Scientist: The target is the hydrogenase expression/formation protein HypC from Thermofilum, possibly just one domain of it. Its sequence is MCWGTLAVVLEVSEDGFTAKVDYGDGIAREVILGIGSERIERGDVVIVHAGVIVSKITREGVLEQINFLKEILGEEADEASLVKAYQAVLELAERISSS
The starting binder is an 83-residue minibinder: GGPESEEEYRREFVKEHPKIMKKVEKIIRKGVKEGKSKEEIAKLIEEDEDFKKYVDRFGEYVEKYVKPELDNLIEFIMRLLNQ

Predicted complex (target, then binder):
Amino acid sequence: MCWGTLAVVLEVSEDGFTAKVDYGDGIAREVILGIGSERIERGDVVIVHAGVIVSKITREGVLEQINFLKEILGEEADEASLVKAYQAVLELAERISSS
Amino acid sequence: GGPESEEEYRREFVKEHPKIMKKVEKIIRKGVKEGKSKEEIAKLIEEDEDFKKYVDRFGEYVEKYVKPELDNLIEFIMRLLNQ
Repeated sequence: MCWGTLAVVLEVSEDGFTAKVDYGDGIAREVILGIGSERIERGDVVIVHAGVIVSKITREGVLEQINFLKEILGEEADEASLVKAYQAVLELAERISSS
Repeated sequence: GGPESEEEYRREFVKEHPKIMKKVEKIIRKGVKEGKSKEEIAKLIEEDEDFKKYVDRFGEYVEKYVKPELDNLIEFIMRLLNQ
């Protein structure tokens, strides 16, 4: 399991070395594209590991990570801030893809 | 110099990043097990000799891209392990 957080890609720099992402909190942060990053574009959900994008993740993959967190956290999972953050990332990605 | 030097620097950073983060995560896990605060754990990371070398080697990238995310990583691991 990657220890990074989920984020939505807002834009990729012209030189392709950095991207601006949103962790679901409305704040754009600049991160570096890592070795495992293929084509990354606005609307993609990515896994960020301490400032570096390490992979792209599908909607199904996000749901699997949410389920994993719920199994670890048990009955309090729906109130957990990390679960809410992952859900917010998924919702943001869907809004950007719908536009 | 030029674009090839910068590209080499970026490639080296991306290659070394996961290696040092394994050690950083180990430091965080140990600190949480010992009951240390987030601030104490951050200090242990900063004082680590391998992390210092990483900062010396890649300073500008570490300051701009890695350090702003370290607090989030510490908090994430603390929440997972303290539950």
How does it sit?

Colleague: The binder lies on the target with its helices 1 and 3. On helix 1, binder R10 pairs with target D15 and rests on F17, F13 covers I32 and V52, V14 meets G34 and I35, and H17 hydrogen-bonds to the backbone of H49 while touching A50 and V52. On helix 3, binder Y61 covers I32, K64 pairs with E30, Y65 lies over E30, V31 and I32, and E69 hydrogen-bonds to Y23. Farther along, F76 and L80 reach W3. All of this is modelled, and every gain, loss or lack of change we discuss is likewise a computed estimate, not a measurement.

Scientist: Take E6K first, near the start of helix 1. What does that mutation do?

Colleague: It is predicted to leave binding about the same, so the starting design remains the running best. Binder E6 has no lasting contact with the target, while K6 lies against target F17. One added contact at the edge probably counts for little.

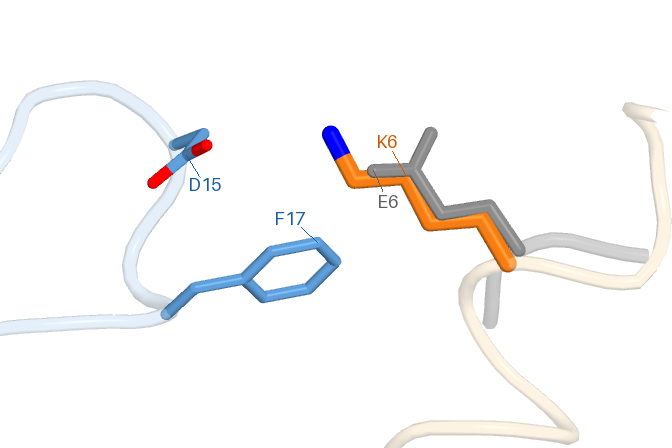
Close-up of E6K, with the old side chain in gray, the new one in orange and target residues D15 and F17 in blue. These views use one predicted model apiece and draw its polar contacts as dashes; the text goes by what most predictions agree on, which may be fewer bonds.

Scientist: The next design combines R10N on helix 1 with Y65R + E69P on helix 3.

Colleague: Together they are predicted to impair binding severely, and the running best stands. The original residues give a salt bridge to target D15, cover over E30, V31 and I32, and a hydrogen bond to Y23. None of the replacements has a trustworthy modelled position. Proline tends to disrupt helices, which may contribute, but the three mutations can't be separated here.

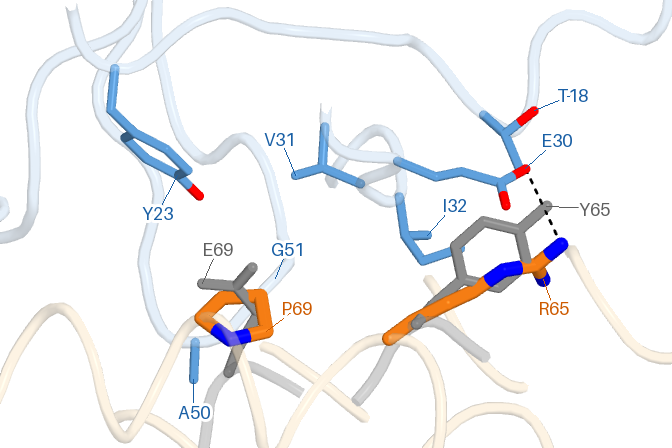
Close-up of Y65R and E69P, with target residues T18, Y23, E30, V31, I32, A50 and G51.

Scientist: What about H17R, in the middle of helix 1?

Colleague: That one is predicted to impair binding, and the running best is kept. Binder H17 hydrogen-bonds to the backbone of target H49 and sits against A50 and V52. The model can't place R17 reliably, so those contacts can't be counted on. Arginine is longer and carries a full charge, a likely poor match for the small, nonpolar A50 and V52.

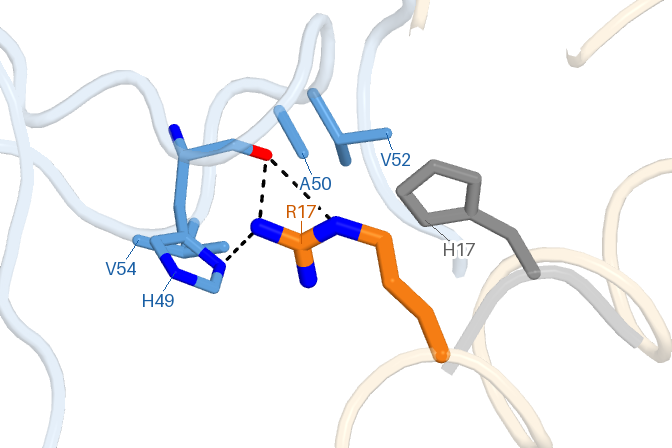
Close-up of H17R, with target residues H49, A50, V52 and V54.

Scientist: And F13R, one turn earlier on the same helix?

Colleague: It is predicted to impair binding by a wide margin, leaving the running best in place. Binder F13 covers target I32 and V52, both greasy. R13 has no dependable position in the model. Putting a charge where an aromatic ring met two nonpolar side chains is the likely problem.

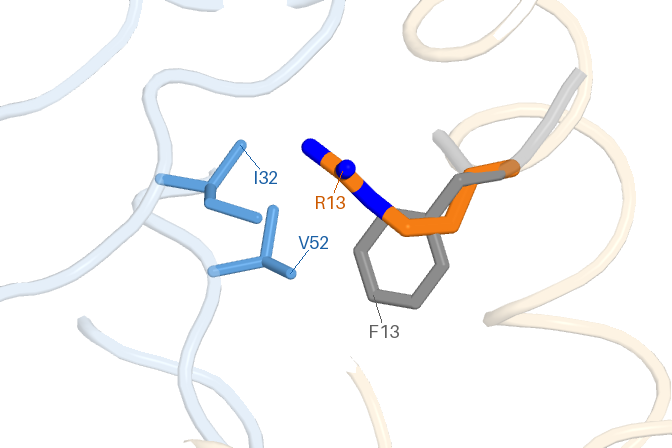
Close-up of F13R, the variant laid onto the earlier design's pose, with target residues I32 and V52.

Scientist: Now V14M + K15M on helix 1, together with R79T near the end of helix 3.

Colleague: Binding is predicted to be essentially unchanged, so the running best stays. Binder M14 keeps V14's contacts with target G34 and I35 and adds I32 and V52. K15 only grazes I35, and M15 has no stable contact. R79 gives up its hydrogen bond to S81 when it becomes threonine, while binder E69 gains contact with G51. Gains and losses may offset each other, though the design doesn't show each mutation's share.

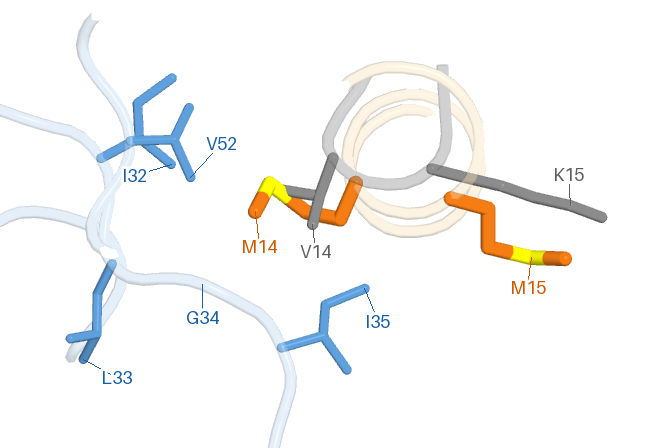
Close-up of V14M and K15M, with target residues I32, L33, G34, I35 and V52.

Scientist: Next is Y61L, early in helix 3.

Colleague: It is predicted to improve binding, and Y61L becomes the running best. Binder Y61 lies on target I32; L61 lies on F17 instead, and neighboring Y65 loses its contact with V31. The contact count doesn't explain the gain. A smaller, wholly nonpolar side chain may simply suit this greasy patch better than a tyrosine with its polar hydroxyl.

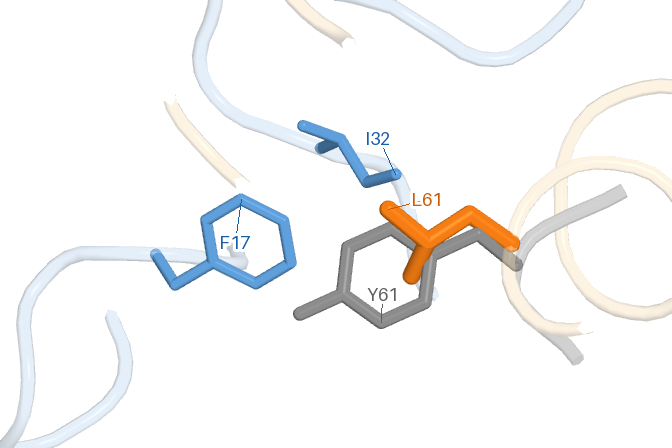
Close-up of Y61L, with target residues F17 and I32.

Scientist: On that background, what does E69R do?

Colleague: It is predicted to impair binding strongly; the running best is unchanged. Binder E69 hydrogen-bonds to target Y23 and touches A50. R69 touches A50 and G51 and hydrogen-bonds to the backbone of E30, but the link to Y23 is gone. F76 even gains contact with G4. Swapping a negative side chain for a longer, positive one seems costly here, despite the new contacts.

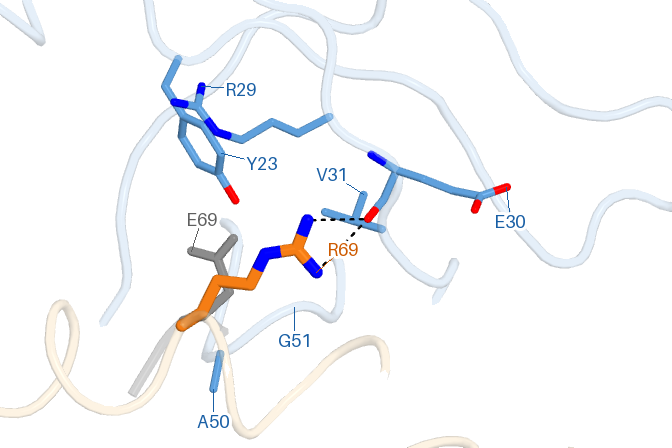
Close-up of E69R, with target residues Y23, R29, E30, V31, A50 and G51.

Scientist: Then H17W + E25K on helix 1, with L73I on helix 3.

Colleague: The trio is predicted to impair binding greatly, and the running best holds. Binder H17 has its hydrogen bond to the H49 backbone, E25 touches target W3, and L73 touches W3 and H49. All three replacements lack a reliable modelled position. Tryptophan's bulk could be a problem at 17, but this design can't assign blame.

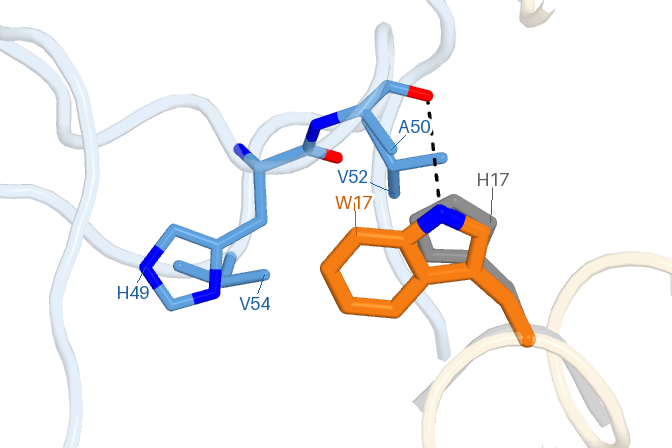
Close-up of H17W, with target residues H49, A50, V52 and V54.

Scientist: What if L73I is made alone?

Colleague: Alone, it is still predicted to impair binding, so the running best stays put. Binder L73 touches target W3 and H49; I73 keeps W3 but trades H49 for A50. E69 also loses its packing against Y23, while L80 gains contact with the target's own L73. Isoleucine is as greasy as leucine but branches closer to the backbone, so shape, not polarity, is the likelier issue.

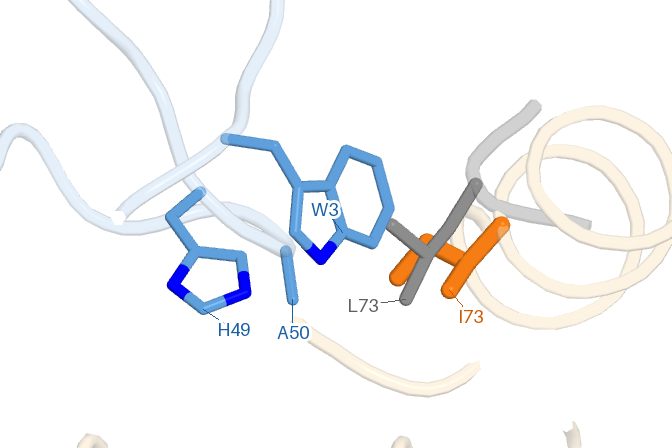
Close-up of L73I, with target residues W3, H49 and A50.

Scientist: Another combination: H17Y, L61Y, which restores the original tyrosine, and R79Q.

Colleague: It is predicted to impair binding by a large amount, and the running best remains. Binder H17 loses its dependable contacts with target H49, A50 and V52, L61 loses F17, and R79 loses its hydrogen bond to S81. No new side chain is placed with confidence. The effects are pooled, but tyrosine at 17 is, like arginine and tryptophan, bulkier than histidine.

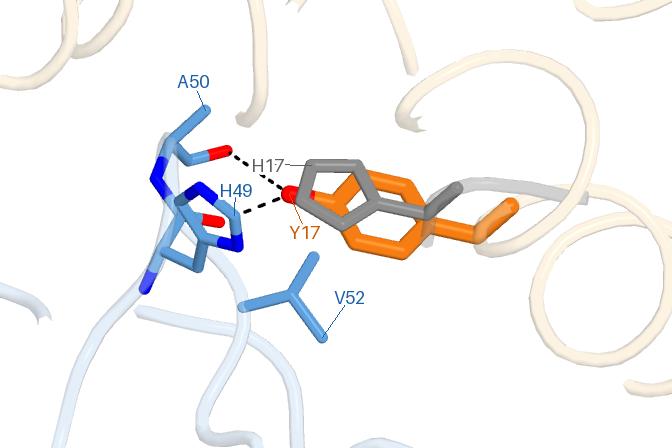
Close-up of H17Y, with target residues H49, A50 and V52.

Scientist: Back to position 73, this time with L73M.

Colleague: This mutation is predicted to make no real difference, so the running best is retained. Binder M73 still touches target W3 but no longer H49. Methionine is nonpolar, about leucine's size and flexible, which may be why it is tolerated.

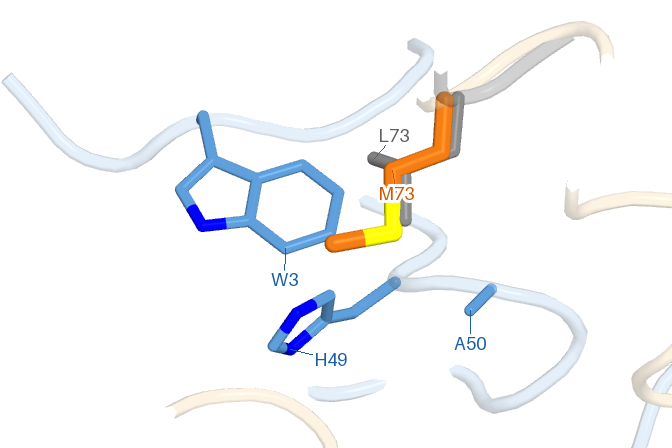
Close-up of L73M, with target residues W3, H49 and A50.

Scientist: And E25P + L73I + R79K?

Colleague: They are predicted to impair binding, leaving the running best as it is. The whole binder shifts. P25 touches target W3 and I72, and I73 again swaps H49 for A50, but K79 loses the hydrogen bond to S81. Elsewhere, R10 loses its salt bridge with D15, Y65 its hydrogen bond to E30, and F76 its contact with L82. New contacts from H17, R29 and I77 don't make up for it. L73I is unfavorable alone, so it may contribute; the other two aren't isolated.

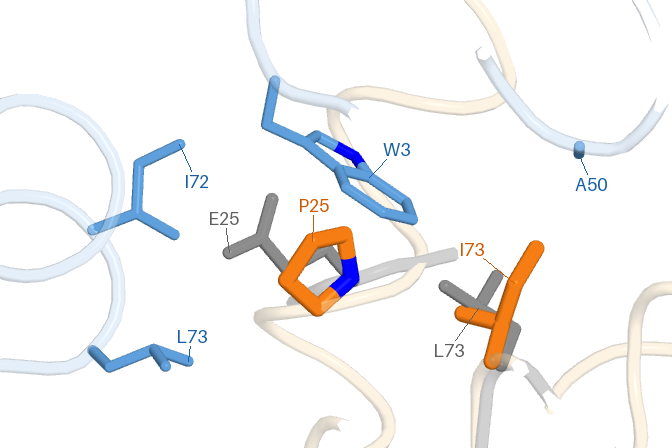
Close-up of E25P and L73I, the old binder laid onto the new pose, with target residues W3, A50, I72 and L73.

Scientist: What about E69D, which keeps the charge but shortens the side chain?

Colleague: It is predicted to improve binding and becomes the running best. Binder D69 keeps the hydrogen bond to target Y23 and the contact with A50, and adds a hydrogen bond to the backbone of G51. F76 gains G4. Some contacts disappear: M21 with H49, E25 with W3, and Y65's hydrogen bond to E30. The shorter acid probably fits better beside the small A50 and G51.

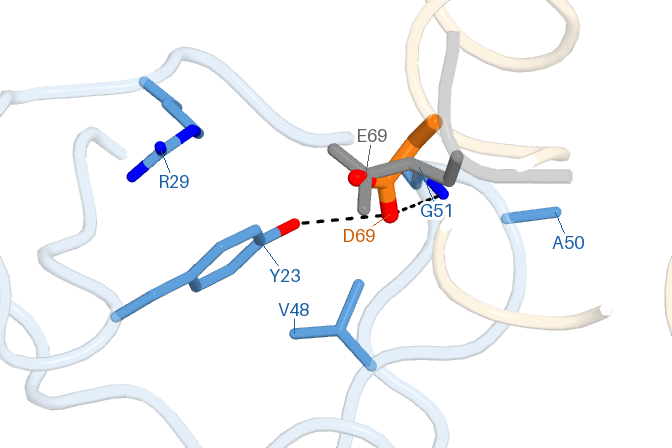
Close-up of E69D, with target residues Y23, V48, A50, G51 and R29.

Scientist: Now four at once: E6K + P18L on helix 1, L61V on helix 3, and Q83L at the tail.

Colleague: The set is predicted to improve binding, and it is the new running best. Binder K6 pairs with target D15 and covers F17, L18 gains contact with V54, V61 keeps I32, and L83 stays on the target's L73. R10 gives up D15 for a hydrogen bond to the backbone of L33. Added nonpolar contact may help, but the credit belongs to the set; E6K alone made no difference earlier.

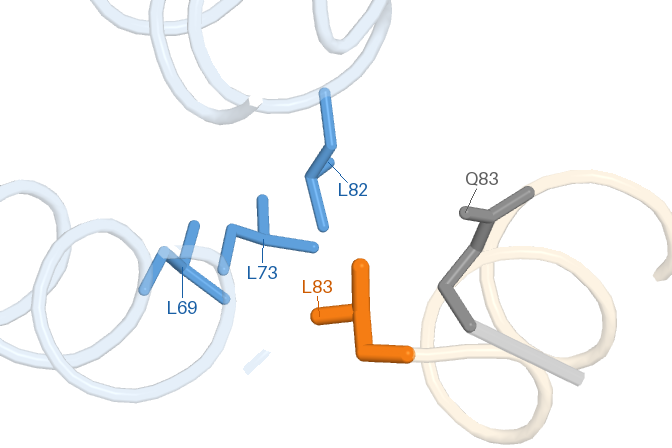
Close-up of Q83L, with target residues L69, L73 and L82.

Scientist: On this background, L73P?

Colleague: It is predicted to impair binding badly, so the running best stands. Binder P73 still touches target A50 and gains W3, but loses H49; D69 loses its packing on Y23, and V66 its contact with A50. The remaining contacts don't account for so large a drop. Proline within a helix is the likely cause.

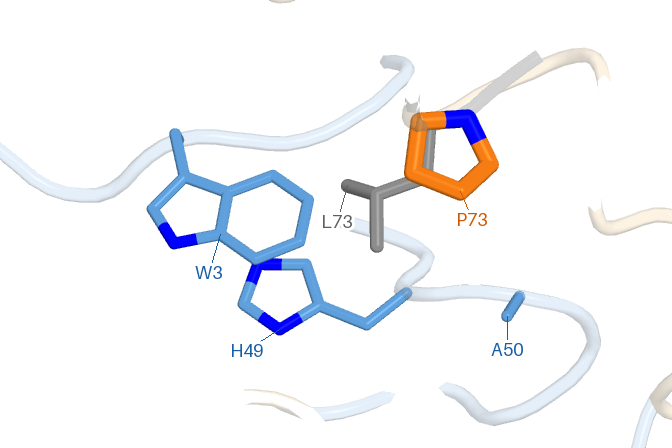
Close-up of L73P, with target residues W3, H49 and A50.

Scientist: Does H17R behave differently now that the surroundings have changed?

Colleague: No, it is predicted to impair binding, this time heavily, and the running best is kept. Binder H17 has the same hydrogen bond to the target's H49 backbone and the same contacts with A50 and V52, and R17 again has no reliable position. The same mismatch of size and charge is the likely reason.

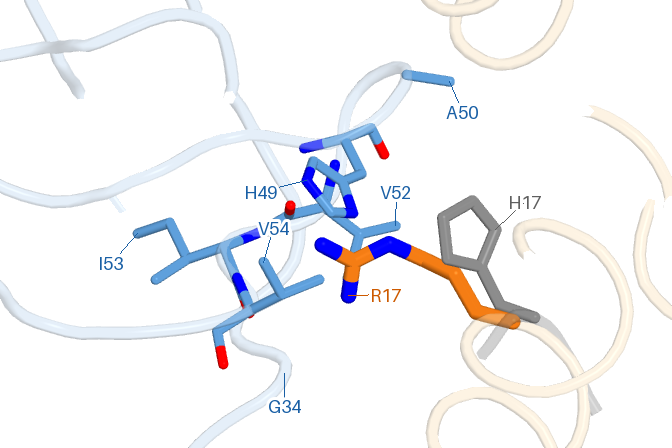
Close-up of H17R, the variant laid onto the earlier design's pose, with target residues G34, H49, A50, V52, I53 and V54.

Scientist: Next, K6L on helix 1 with L73Q + R79Y on helix 3.

Colleague: Together they are predicted to improve binding and become the running best. Binder L6 loses the salt bridge but still lies against target D15 and F17. Q73 keeps H49 and A50 and adds a hydrogen bond to the A50 backbone. Y79 now rests on L82, and N72 gains a hydrogen bond to T5. Glutamine can both pack and hydrogen-bond, which may help, though no single mutation earns the credit.

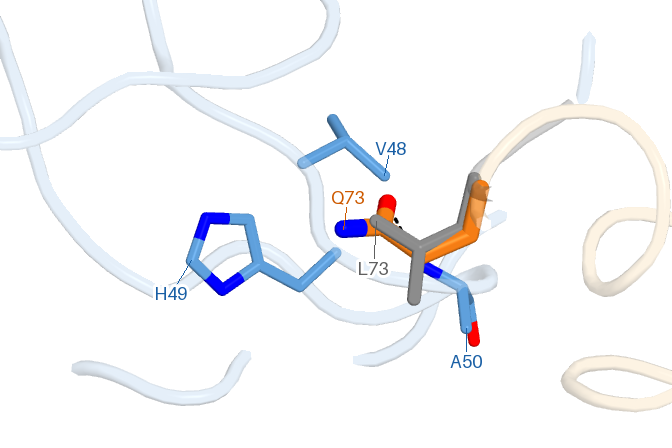
Close-up of L73Q, with target residues V48, H49 and A50.

Scientist: And R10M + F13W on helix 1 with D69F + F76G on helix 3?

Colleague: This design is predicted to impair binding drastically; the running best is unchanged. It replaces binder R10, on target F17 and the L33 backbone; F13, on I32 and V52; D69, on Y23 and G51; and F76, on W3, G4 and L82. None of the new side chains is placed reliably. Losing the acid at 69 and the ring at 76 could both hurt, but the design can't divide the damage.

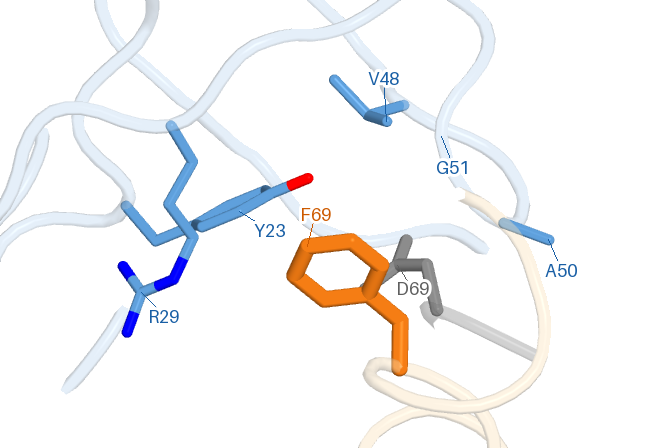
Close-up of D69F, with target residues Y23, R29, V48, A50 and G51.

Scientist: So which design is the overall best?

Colleague: The one carrying K6L + L73Q + R79Y on top of the earlier gains. It is predicted to bind far better than the starting design, with a confidently modelled interface. Its sequence is GGPESLEEYRREFVKEHLKIMKKVEKIIRKGVKEGKSKEEIAKLIEEDEDFKKYVDRFGEVVEKYVKPDLDNQIEFIMYLLNL

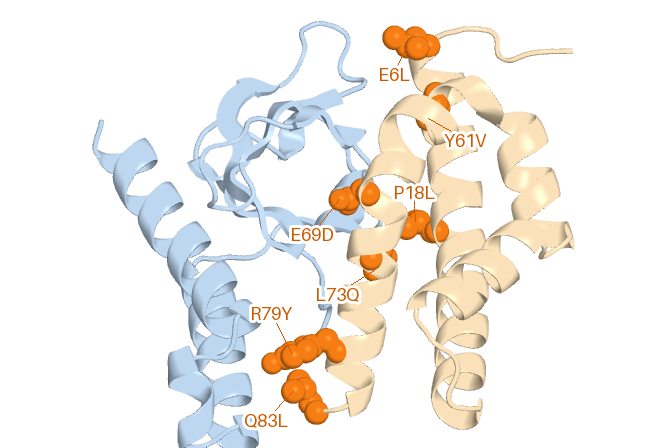
The whole final complex, with the target in pale blue, the binder in pale orange and the side chains that differ from the start as orange spheres.

Scientist: What does this target want from a binder?

Colleague: The predictions favor two helices that meet its greasy surface with matching side chains and place a few polar groups precisely. At 13, keep an aromatic phenylalanine over target I32 and V52; arginine fails there. At 17, keep histidine for the H49 backbone: arginine fails twice, and tyrosine and tryptophan appear only in losing combinations. At 61, a smaller nonpolar side chain suits F17 and I32; leucine beats tyrosine, and valine sits in a winning set.

At 69, use a short acid for Y23 and the G51 backbone. Aspartate beats glutamate, and arginine does badly. At 73, leucine and methionine are about equal, glutamine belongs to a winning set, and isoleucine and proline are best avoided. Nonpolar residues at 6, 18 and 79 look promising, but only as parts of combinations. R10 and F76 seem worth keeping, with the same doubt, since they were replaced only alongside other mutations. Whether any of these designs really binds is still unknown.